The starting design is a 75-residue minibinder with three helices, modelled against nucleoid-associated protein B0D92_03420 from Spirochaetota.

Target sequence: MIPEELMEKMQSLQSMMDNAQEKLKELRAEGRAGGDLVNVTINGAMETVSVKIDPIAVDPRDIQMLEELIAAAFTDAVTKMRTMLQGEFAQMAGGMGMPPLG

Starting design: SLKGNLTPAHRRIIRTRARELYEALARKLGFTDEEAQRIADEQAREVEAQEDLEGFIRAAIYLHYLVQIVAAAPQ

Predicted complex (target, then binder):
Amino acid sequence: MIPEELMEKMQSLQSMMDNAQEKLKELRAEGRAGGDLVNVTINGAMETVSVKIDPIAVDPRDIQMLEELIAAAFTDAVTKMRTMLQGEFAQMAGGMGMPPLG
Amino acid sequence: SLKGNLTPAHRRIIRTRARELYEALARKLGFTDEEAQRIADEQAREVEAQEDLEGFIRAAIYLHYLVQIVAAAPQ
């Protein structure tokens, strides 16, 4: 196999692997804290997609409150993503011959 | 349980499924049998290396998506 043909095959393999990763990244979960004061969105690869903070939540004399809201919003997002991933897994596990979780 | 750790059976099943998938994909792309086996073994080890339930679940979902992509790909 010549080096150019090998490189093309490796690139094709990598492209399909990248496409599967992109499909995982299409999964979204939104975490919230303080009602709508802080909104965090993460994807199925556990990457942060966005953070939105209502300006009302920003008080320069009480940054600790904002920090707590942000942490809570991330915790909420991660919890929701875990639930979503578990649901996706449960739906497909029968097709893989896999025993159920728990 | 829903909060249980990975079992050896879970690890074995997903390793086997990953090896089968990557070997078939590599052969479809024209890799030799030896190259395909090497690729499959490497990818199966990466999947099996997941140490917690969350990483394992993501790997399984990723493999499922990869199967769909390979099945849709033109020859």
């Amino acid at each position: 196999m010549i080096p150019e043909e090998l490189m093309e095959k490796m690139q094709s393999l990598q492209s399909m692997m990248d496409n599967a990763q992109e499909k995982l990244k299409e999964l979204r979960a939104e975490g919230r804290a303080g009602g709508d004061l802080v909104n965090v969105t993460i994807n199925g690869a556990m990457e942060t997609v966005s953070v939105k903070i209502d300006p009302i939540a920003v008080d320069p004399r009480d940054i600790q409150m904002l920090e707590e809201l942000i942490a809570a919003a991330f915790t909420d997002a991660v919890t929701k993503m875990r639930t979503m991933l578990q649901g996706e897994f449960a739906q497909m596990a029968g097709g893989m011959g896999m025993p159920p979780l728990g | 349980s829903l909060k249980g750790n990975l079992t050896p059976a879970h690890r074995r099943i997903i390793r086997t499924r990953a090896r089968e998938l990557y070997e078939a994909l590599a052969r479809k792309l024209g890799f030799t049998d030896e190259e395909a086996q090497r690729i499959a073994d490497e990818q199966a080890r990466e999947v099996e290396a997941q140490e917690d339930l969350e990483g394992f679940i993501r790997a399984a979902i990723y493999l499922h998506y990869l199967v769909q992509i390979v099945a849709a790909a033109p020859q």

The binder's third helix lies between the target's helical stretches, touching Met16 to Leu24 on one side and Arg82 to Met92 on the other. Its first helix meets the target's tail around Met98, while the far end of that helix and the following loop cover target Leu6 to Leu13. Every structure and binding effect here is a computed estimate, plausible perhaps, but never measured.

## Round 1: A60V

Binder Ala60, in the third helix, touches target Phe89. What does A60V do?

The change is predicted to be advantageous and becomes the running best. Val60 keeps the contact, and binder Arg58 gains target Leu24. A larger nonpolar side chain probably fills the space beside the ring better.

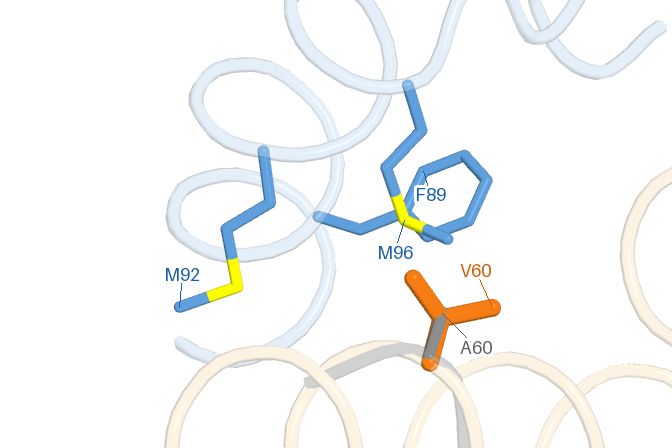
A60V beside target Phe89, Met92 and Met96, with the old side chain gray, the new one orange and target residues blue. Only one of the repeated predictions is pictured each time, with dashes for its possible hydrogen bonds; the description keeps to bonds found in a majority of the models.

## Round 2: I61L

Next door, binder Ile61 rests against target Leu85, Glu88 and Met92. How does I61L fare?

It is predicted to be severely damaging and is dropped. Leu61 keeps those partners and adds target Leu24, while binder Ile69 loses target Lys23. These contacts do not explain so large an effect.

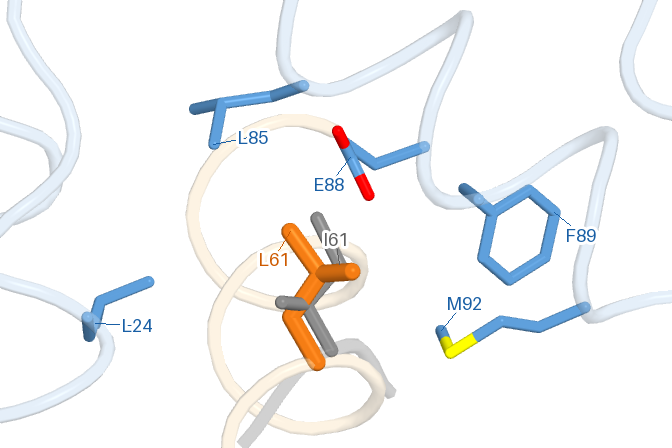
I61L among target Leu24, Leu85, Glu88 and Met92.

## Round 3: E20R

Binder Glu20, in the first helix, has no lasting contact with the target. What follows from reversing its charge with E20R?

The prediction is damaging, so Glu20 stays. Arg20 also lacks a target partner, leaving the cause unclear.

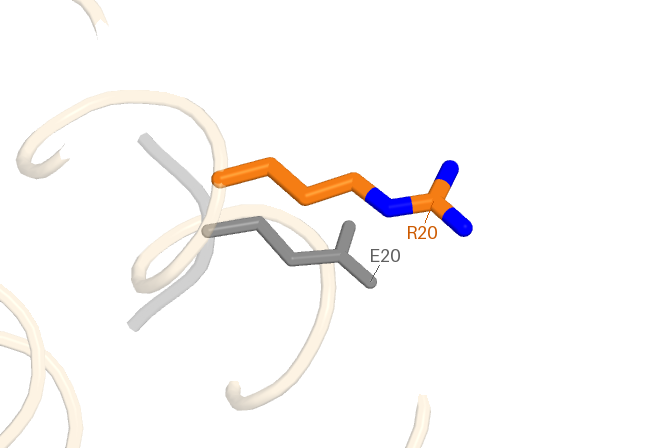
E20R, with no target residue close enough to draw.

## Round 4: F56V+I61L

In the binder's third helix, Phe56 touches target Phe89 and Met98, and Ile61 touches target Leu85, Glu88 and Met92. What comes of F56V+I61L?

The pair is predicted to be highly damaging and is discarded. The binder can no longer be placed reliably. Losing the aromatic ring may contribute, but I61L was already costly alone.

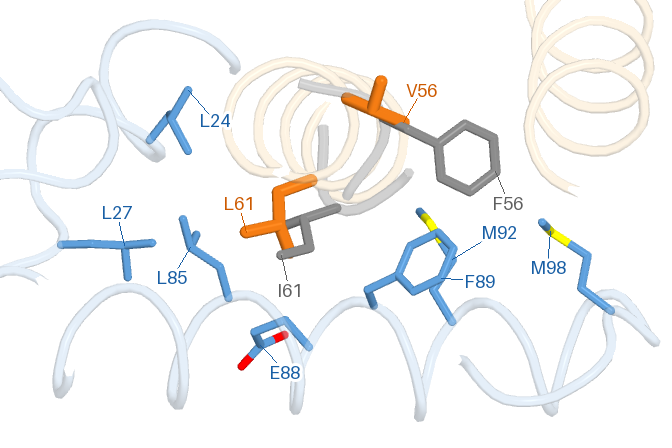
F56V+I61L with target Leu85, Glu88, Phe89, Met92 and Met98.

## Round 5: E54D+V60M

Binder Glu54, early in the third helix, touches target Met46 and forms a salt bridge with target Arg82. Binder Val60 meets target Phe89. How does E54D+V60M compare?

Predicted to be advantageous, it becomes the running best. Asp54 keeps the bridge and Met60 stays against the ring. Binder Arg17, Phe31 and Ile57 gain target Met98, Leu13 and Gln86 respectively, though binder His10 loses its hydrogen bond to the tail. Flexible methionine may fit the nonpolar surface better, but neither change is tested alone.

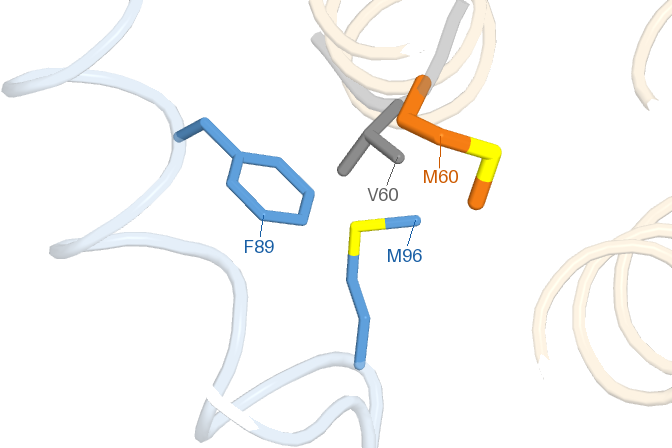
V60M beside target Phe89 and Met96.

## Round 6: E20R+D54E

Binder Glu20 has no regular partner, while Asp54 pairs with target Arg82. What is the effect of E20R+D54E?

The combination is predicted to be very damaging and is not kept. Glu54 retains the bridge and adds target Met46, but binder Arg17 loses its hydrogen bond and packing with target Met96, and binder Leu53 leaves target Leu101. A looser hold on the tail may be responsible.

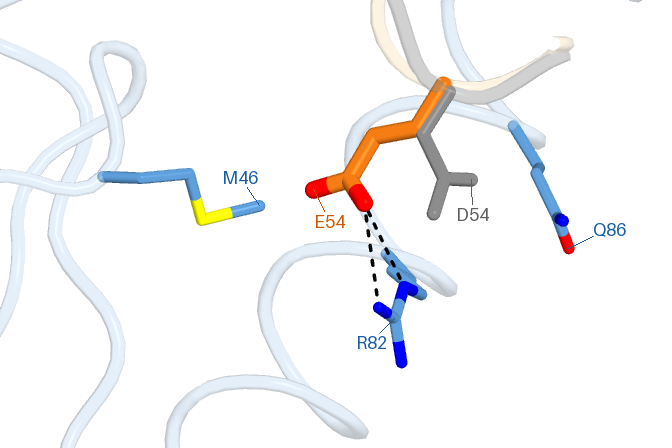
D54E near target Met46, Arg82 and Gln86.

## Round 7: A26K+D54E

Binder Ala26, in the first helix, makes no consistent target contact, and Asp54 still pairs with target Arg82. What about A26K+D54E?

This pair is predicted to be advantageous and is carried forward. Glu54 keeps the bridge, and Lys26 finds no target partner. The first helix trades some tail contacts for others, with binder Ile13 gaining target Ala93 and Met96, and binder Thr16 also reaching that methionine. Any benefit from lysine is presumably indirect and cannot be separated from D54E.

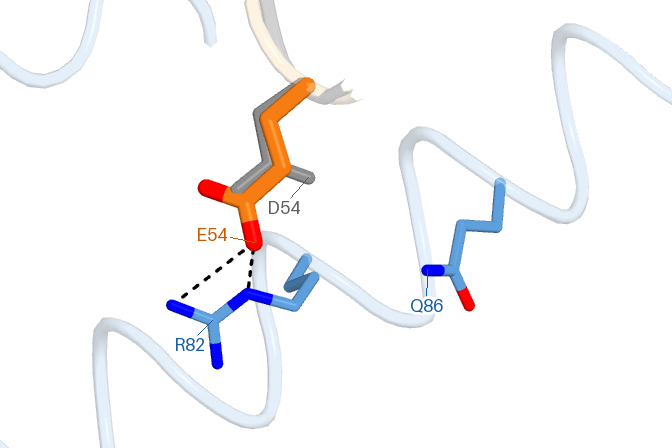
D54E near target Arg82 and Gln86.

## Round 8: F56L+M60R

Binder Phe56 and Met60 both touch target Phe89, and Met60 also reaches target Met92. Where does F56L+M60R lead?

The predicted effect is strongly damaging, so the running best stands. Leu56 has no stable target contact, Arg60 keeps only target Phe89, and binder Ile57 loses that ring. Shrinking one side chain while charging another probably disrupts this nonpolar cluster.

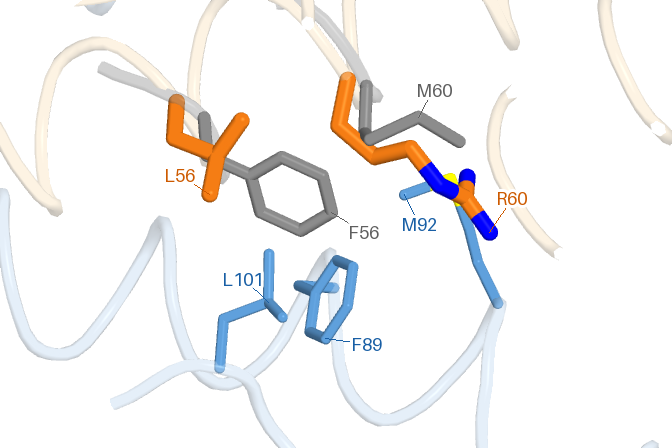
F56L+M60R with target Phe89, Met92 and Leu101.

## Round 9: Y65R

Binder Tyr65, in the third helix, lies against target Ala20, Lys23 and Leu24 and hydrogen-bonds to target Glu88. How does Y65R turn out?

It is predicted to be severely damaging, and Tyr65 stays. Arg65 forms a salt bridge with target Glu88 and a hydrogen bond to the backbone of target Lys23, but loses target Ala20 and Leu24. The polar links apparently cannot replace the ring's packing.

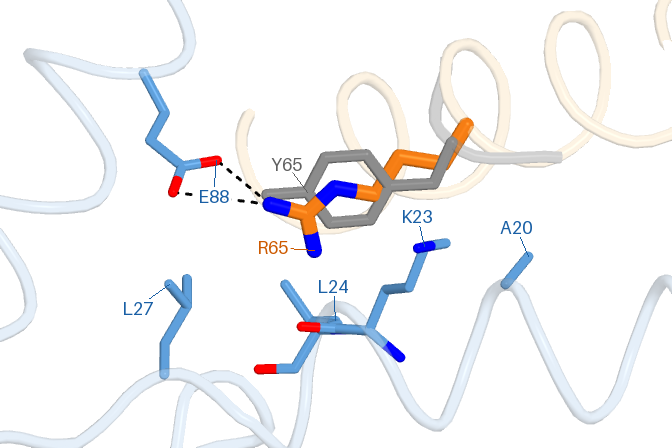
Y65R among target Ala20, Lys23, Leu24 and Glu88.

## Round 10: E20R

Binder Glu20 still lacks a target partner. What does E20R do with Lys26 and Met60 in place?

Here it is predicted to be tolerated, with no real gain, and is not adopted. Arg20 again makes no lasting contact. Its effect seems to depend on the rest of the binder, in a way the contacts do not reveal.

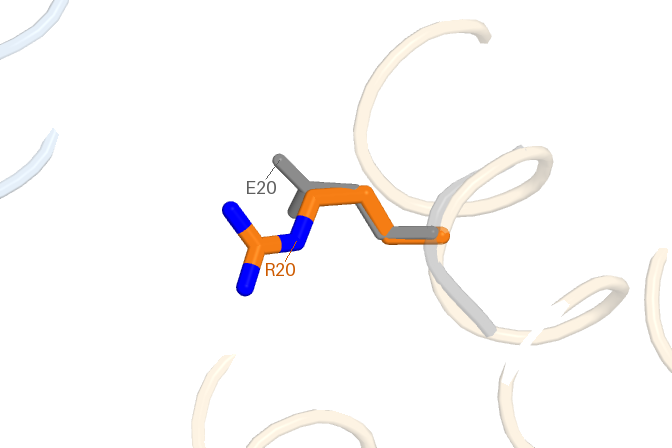
E20R, with no target residue near enough to show.

## Round 11: E35F+V70F

Binder Glu35, in the second helix, touches target Leu6 and forms a salt bridge with target Lys9. Binder Val70, in the third, meets target Met16. What results from E35F+V70F?

The changes are predicted to be highly damaging and are dropped. Phe35 meets target Met10 and Leu13, and Phe70 meets target Leu13 and Met16. The bridge disappears, and binder Leu25 and Ile39 lose target Leu13, suggesting that the rings displace existing packing.

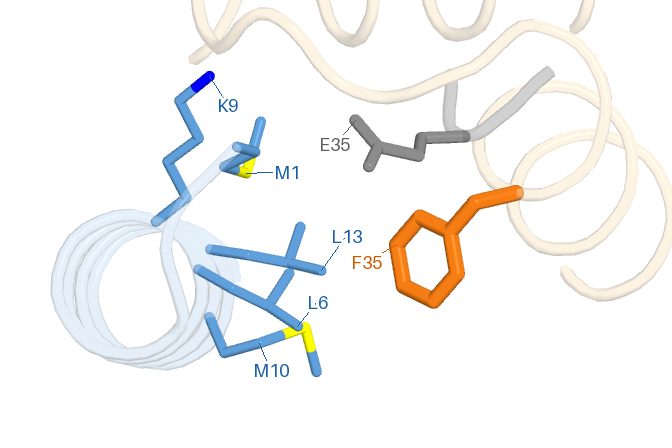
E35F near target Leu6, Lys9, Met10 and Leu13.

## Round 12: Q37R

Binder Gln37, in the second helix, has no persistent target contact. Does Q37R matter?

The prediction is neutral, leaving the running best unchanged. Arg37 finds no partner either, while target Met92 passes from binder Met60 to Ile61. The position probably lies outside the interface.

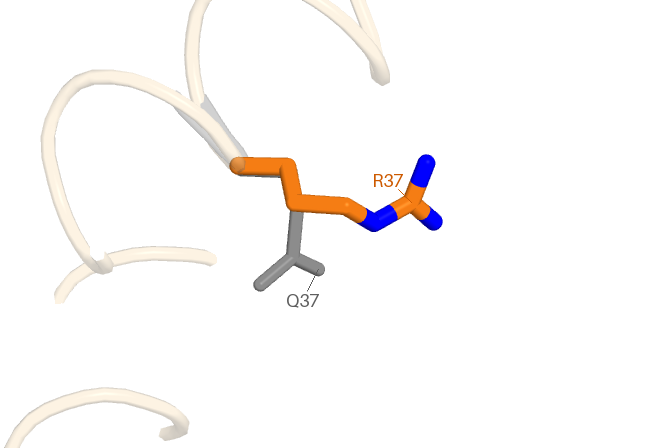
Q37R, with no target residue within drawing range.

## Round 13: E54W

Binder Glu54 forms its salt bridge with target Arg82. What happens with E54W?

Tryptophan is predicted to be tolerated, about level with glutamate, and is not kept. It lies against target Arg82 and Gln86, so its broad surface may offset the lost charge pairing.

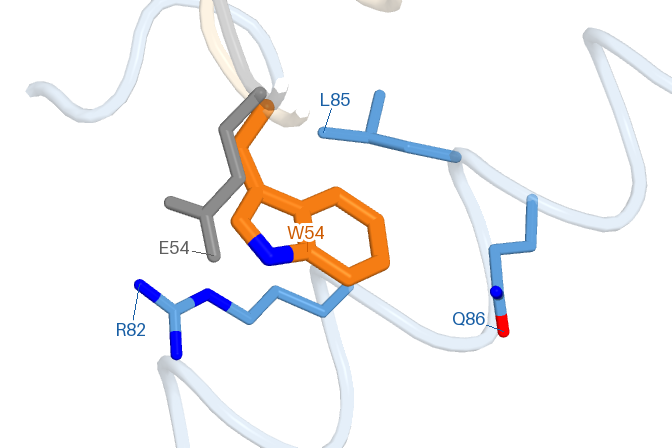
E54W beside target Arg82, Leu85 and Gln86.

## Round 14: E35N

Binder Glu35 touches target Leu6 and pairs with target Lys9. How does E35N fare?

Predicted binding hardly shifts, and Glu35 stays. Asn35 only grazes target Leu6, and target Lys9 loses both the bridge and its hydrogen bond to the backbone of binder Gly30. These polar links appear dispensable.

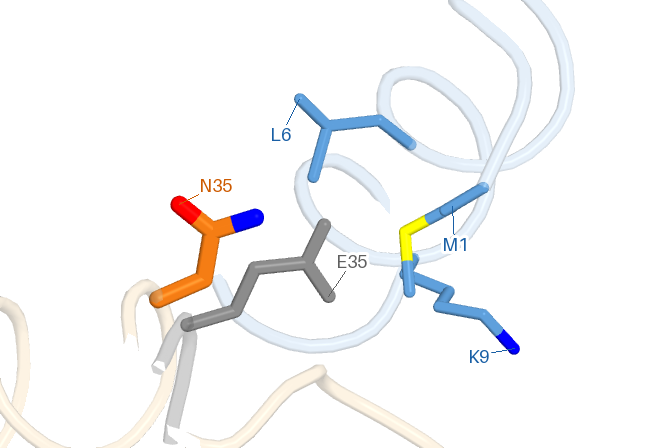
E35N near target Met1, Leu6 and Lys9.

## Round 15: R58L+I61Y

In the binder's third helix, Arg58 touches target Met46 and Leu85, while Ile61 touches target Leu85, Glu88 and Phe89. What does R58L+I61Y bring?

It is predicted to be very damaging and is discarded. No dependable binding arrangement emerges. Tyrosine may be too bulky here, though losing the arginine could also matter.

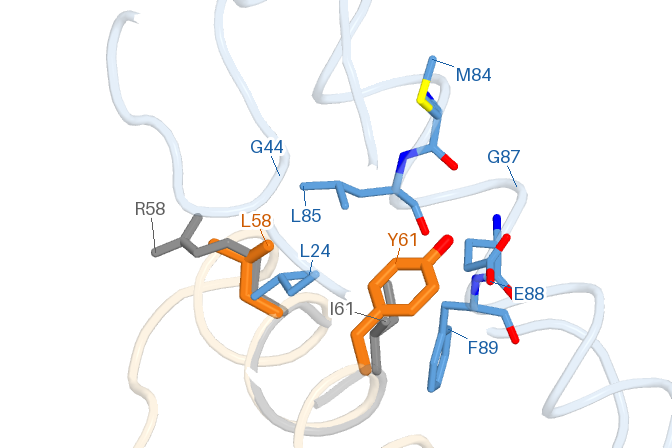
R58L+I61Y laid onto the earlier design's pose, near target Leu24, Leu85, Glu88 and Phe89.

## Round 16: E54D+I69P

Binder Glu54 pairs with target Arg82, and Ile69, late in the third helix, covers target Met16, Asn19 and Ala20. How does E54D+I69P compare?

A strongly damaging prediction leaves the running best in place. Asp54 keeps the bridge, but Pro69 loses hold of the target, and binder Val70 and Ala73 leave target Met16. Since Asp54 appeared in an earlier running best, helix distortion by proline is the likelier cause.

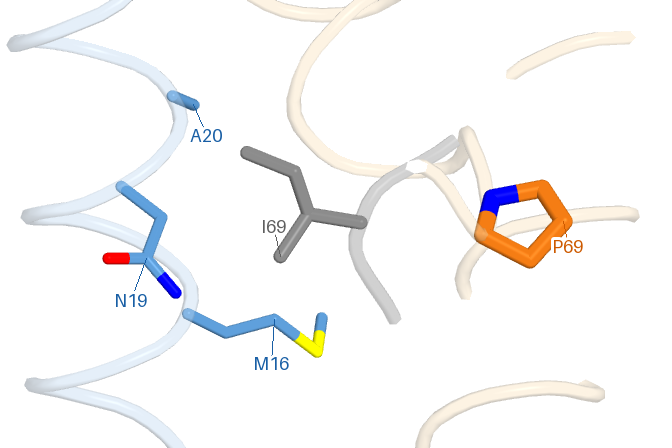
I69P beside target Met16, Asn19 and Ala20.

## Round 17: M60I+I61L

Binder Met60 touches target Phe89 and Met92, and Ile61 touches target Leu85, Glu88 and Phe89. What follows from M60I+I61L?

The pair is predicted to be tolerated, making little difference, and is not adopted. Ile60 keeps methionine's partners, while Leu61 retains only target Glu88. Given round 2, leucine's cost seems to depend on its surroundings, perhaps including position 60.

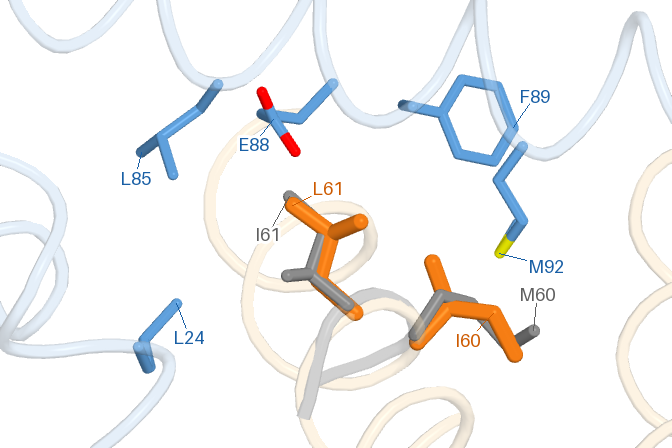
M60I+I61L among target Leu85, Glu88, Phe89 and Met92.

## Round 18: H10Y

Binder His10, in the first helix, rests on target Leu101. What does H10Y do?

The change is predicted to be neutral, so His10 stays. Tyr10 meets target Met98 instead, plausibly an even trade along the tail.

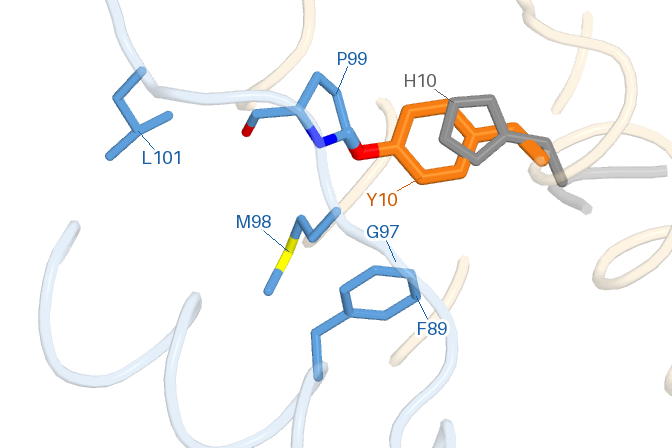
H10Y near target Met98, Pro99 and Leu101.

## Round 19: A9G+I13L

In the binder's first helix, Ala9 touches target Met98, and Ile13 touches target Phe89, Ala93, Met96 and Met98. How does A9G+I13L turn out?

It is predicted to be tolerated, with no clear benefit, and is not kept. Gly9 merely brushes target Met98, and Leu13 retains target Phe89 and Met98. A new hydrogen bond from binder Arg17 to the backbone of target Met92 may compensate for the reduced packing.

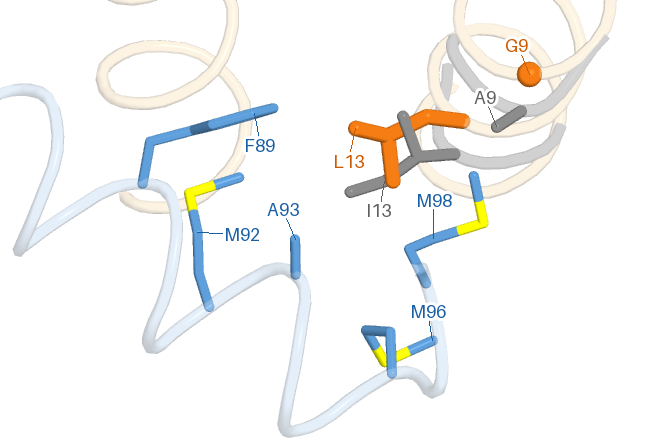
A9G+I13L with target Phe89, Ala93, Met96 and Met98.

## The overall best

The design from round 7 is the overall best, with a confidently modelled interface and a large predicted advantage over the start. Its net changes are A26K+A60M, since position 54 returns to glutamate.

Final design: SLKGNLTPAHRRIIRTRARELYEALKRKLGFTDEEAQRIADEQAREVEAQEDLEGFIRAMIYLHYLVQIVAAAPQ

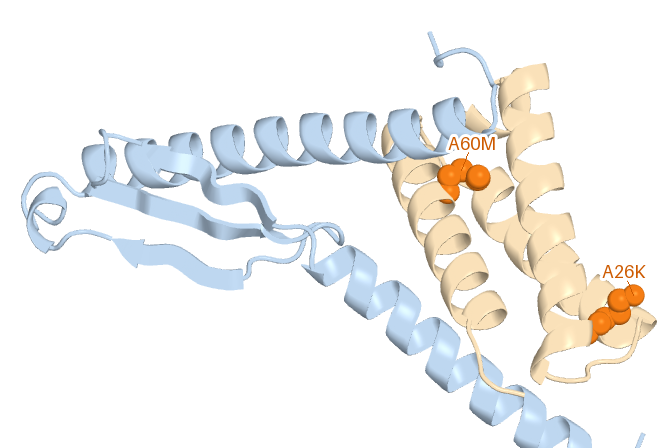
The final complex, with the target pale blue, the binder pale orange and the side chains changed by A26K+A60M as orange spheres.

The predictions favor a largely nonpolar third helix between the target's helices. Binder Phe56, Ile57, Met60 and Ile61 cover the patch formed by target Leu85, Phe89 and Met92. Position 60 suits a hydrophobic side chain larger than alanine, and isoleucine is the safest choice at 61. Toward target Met16 to Leu24, the favored arrangement has tyrosine at 65 and aliphatic side chains at 66, 69 and 70. Binder Ile13 adds nonpolar contact near the tail, while binder Leu25, Phe31 and Ile39 surround target Leu13.

Binder positions 9, 10, 13 and 37 allow some variation, and the salt bridge at either 35 or 54 can go at little predicted cost. The predictions disfavor arginine at 65 and, in some backgrounds, arginine at 20 or leucine at 61. On the less certain evidence of paired changes, they also favor avoiding a smaller residue at 56, charge at 60, leucine at 58 with tyrosine at 61, phenylalanines at 35 and 70, and proline at 69.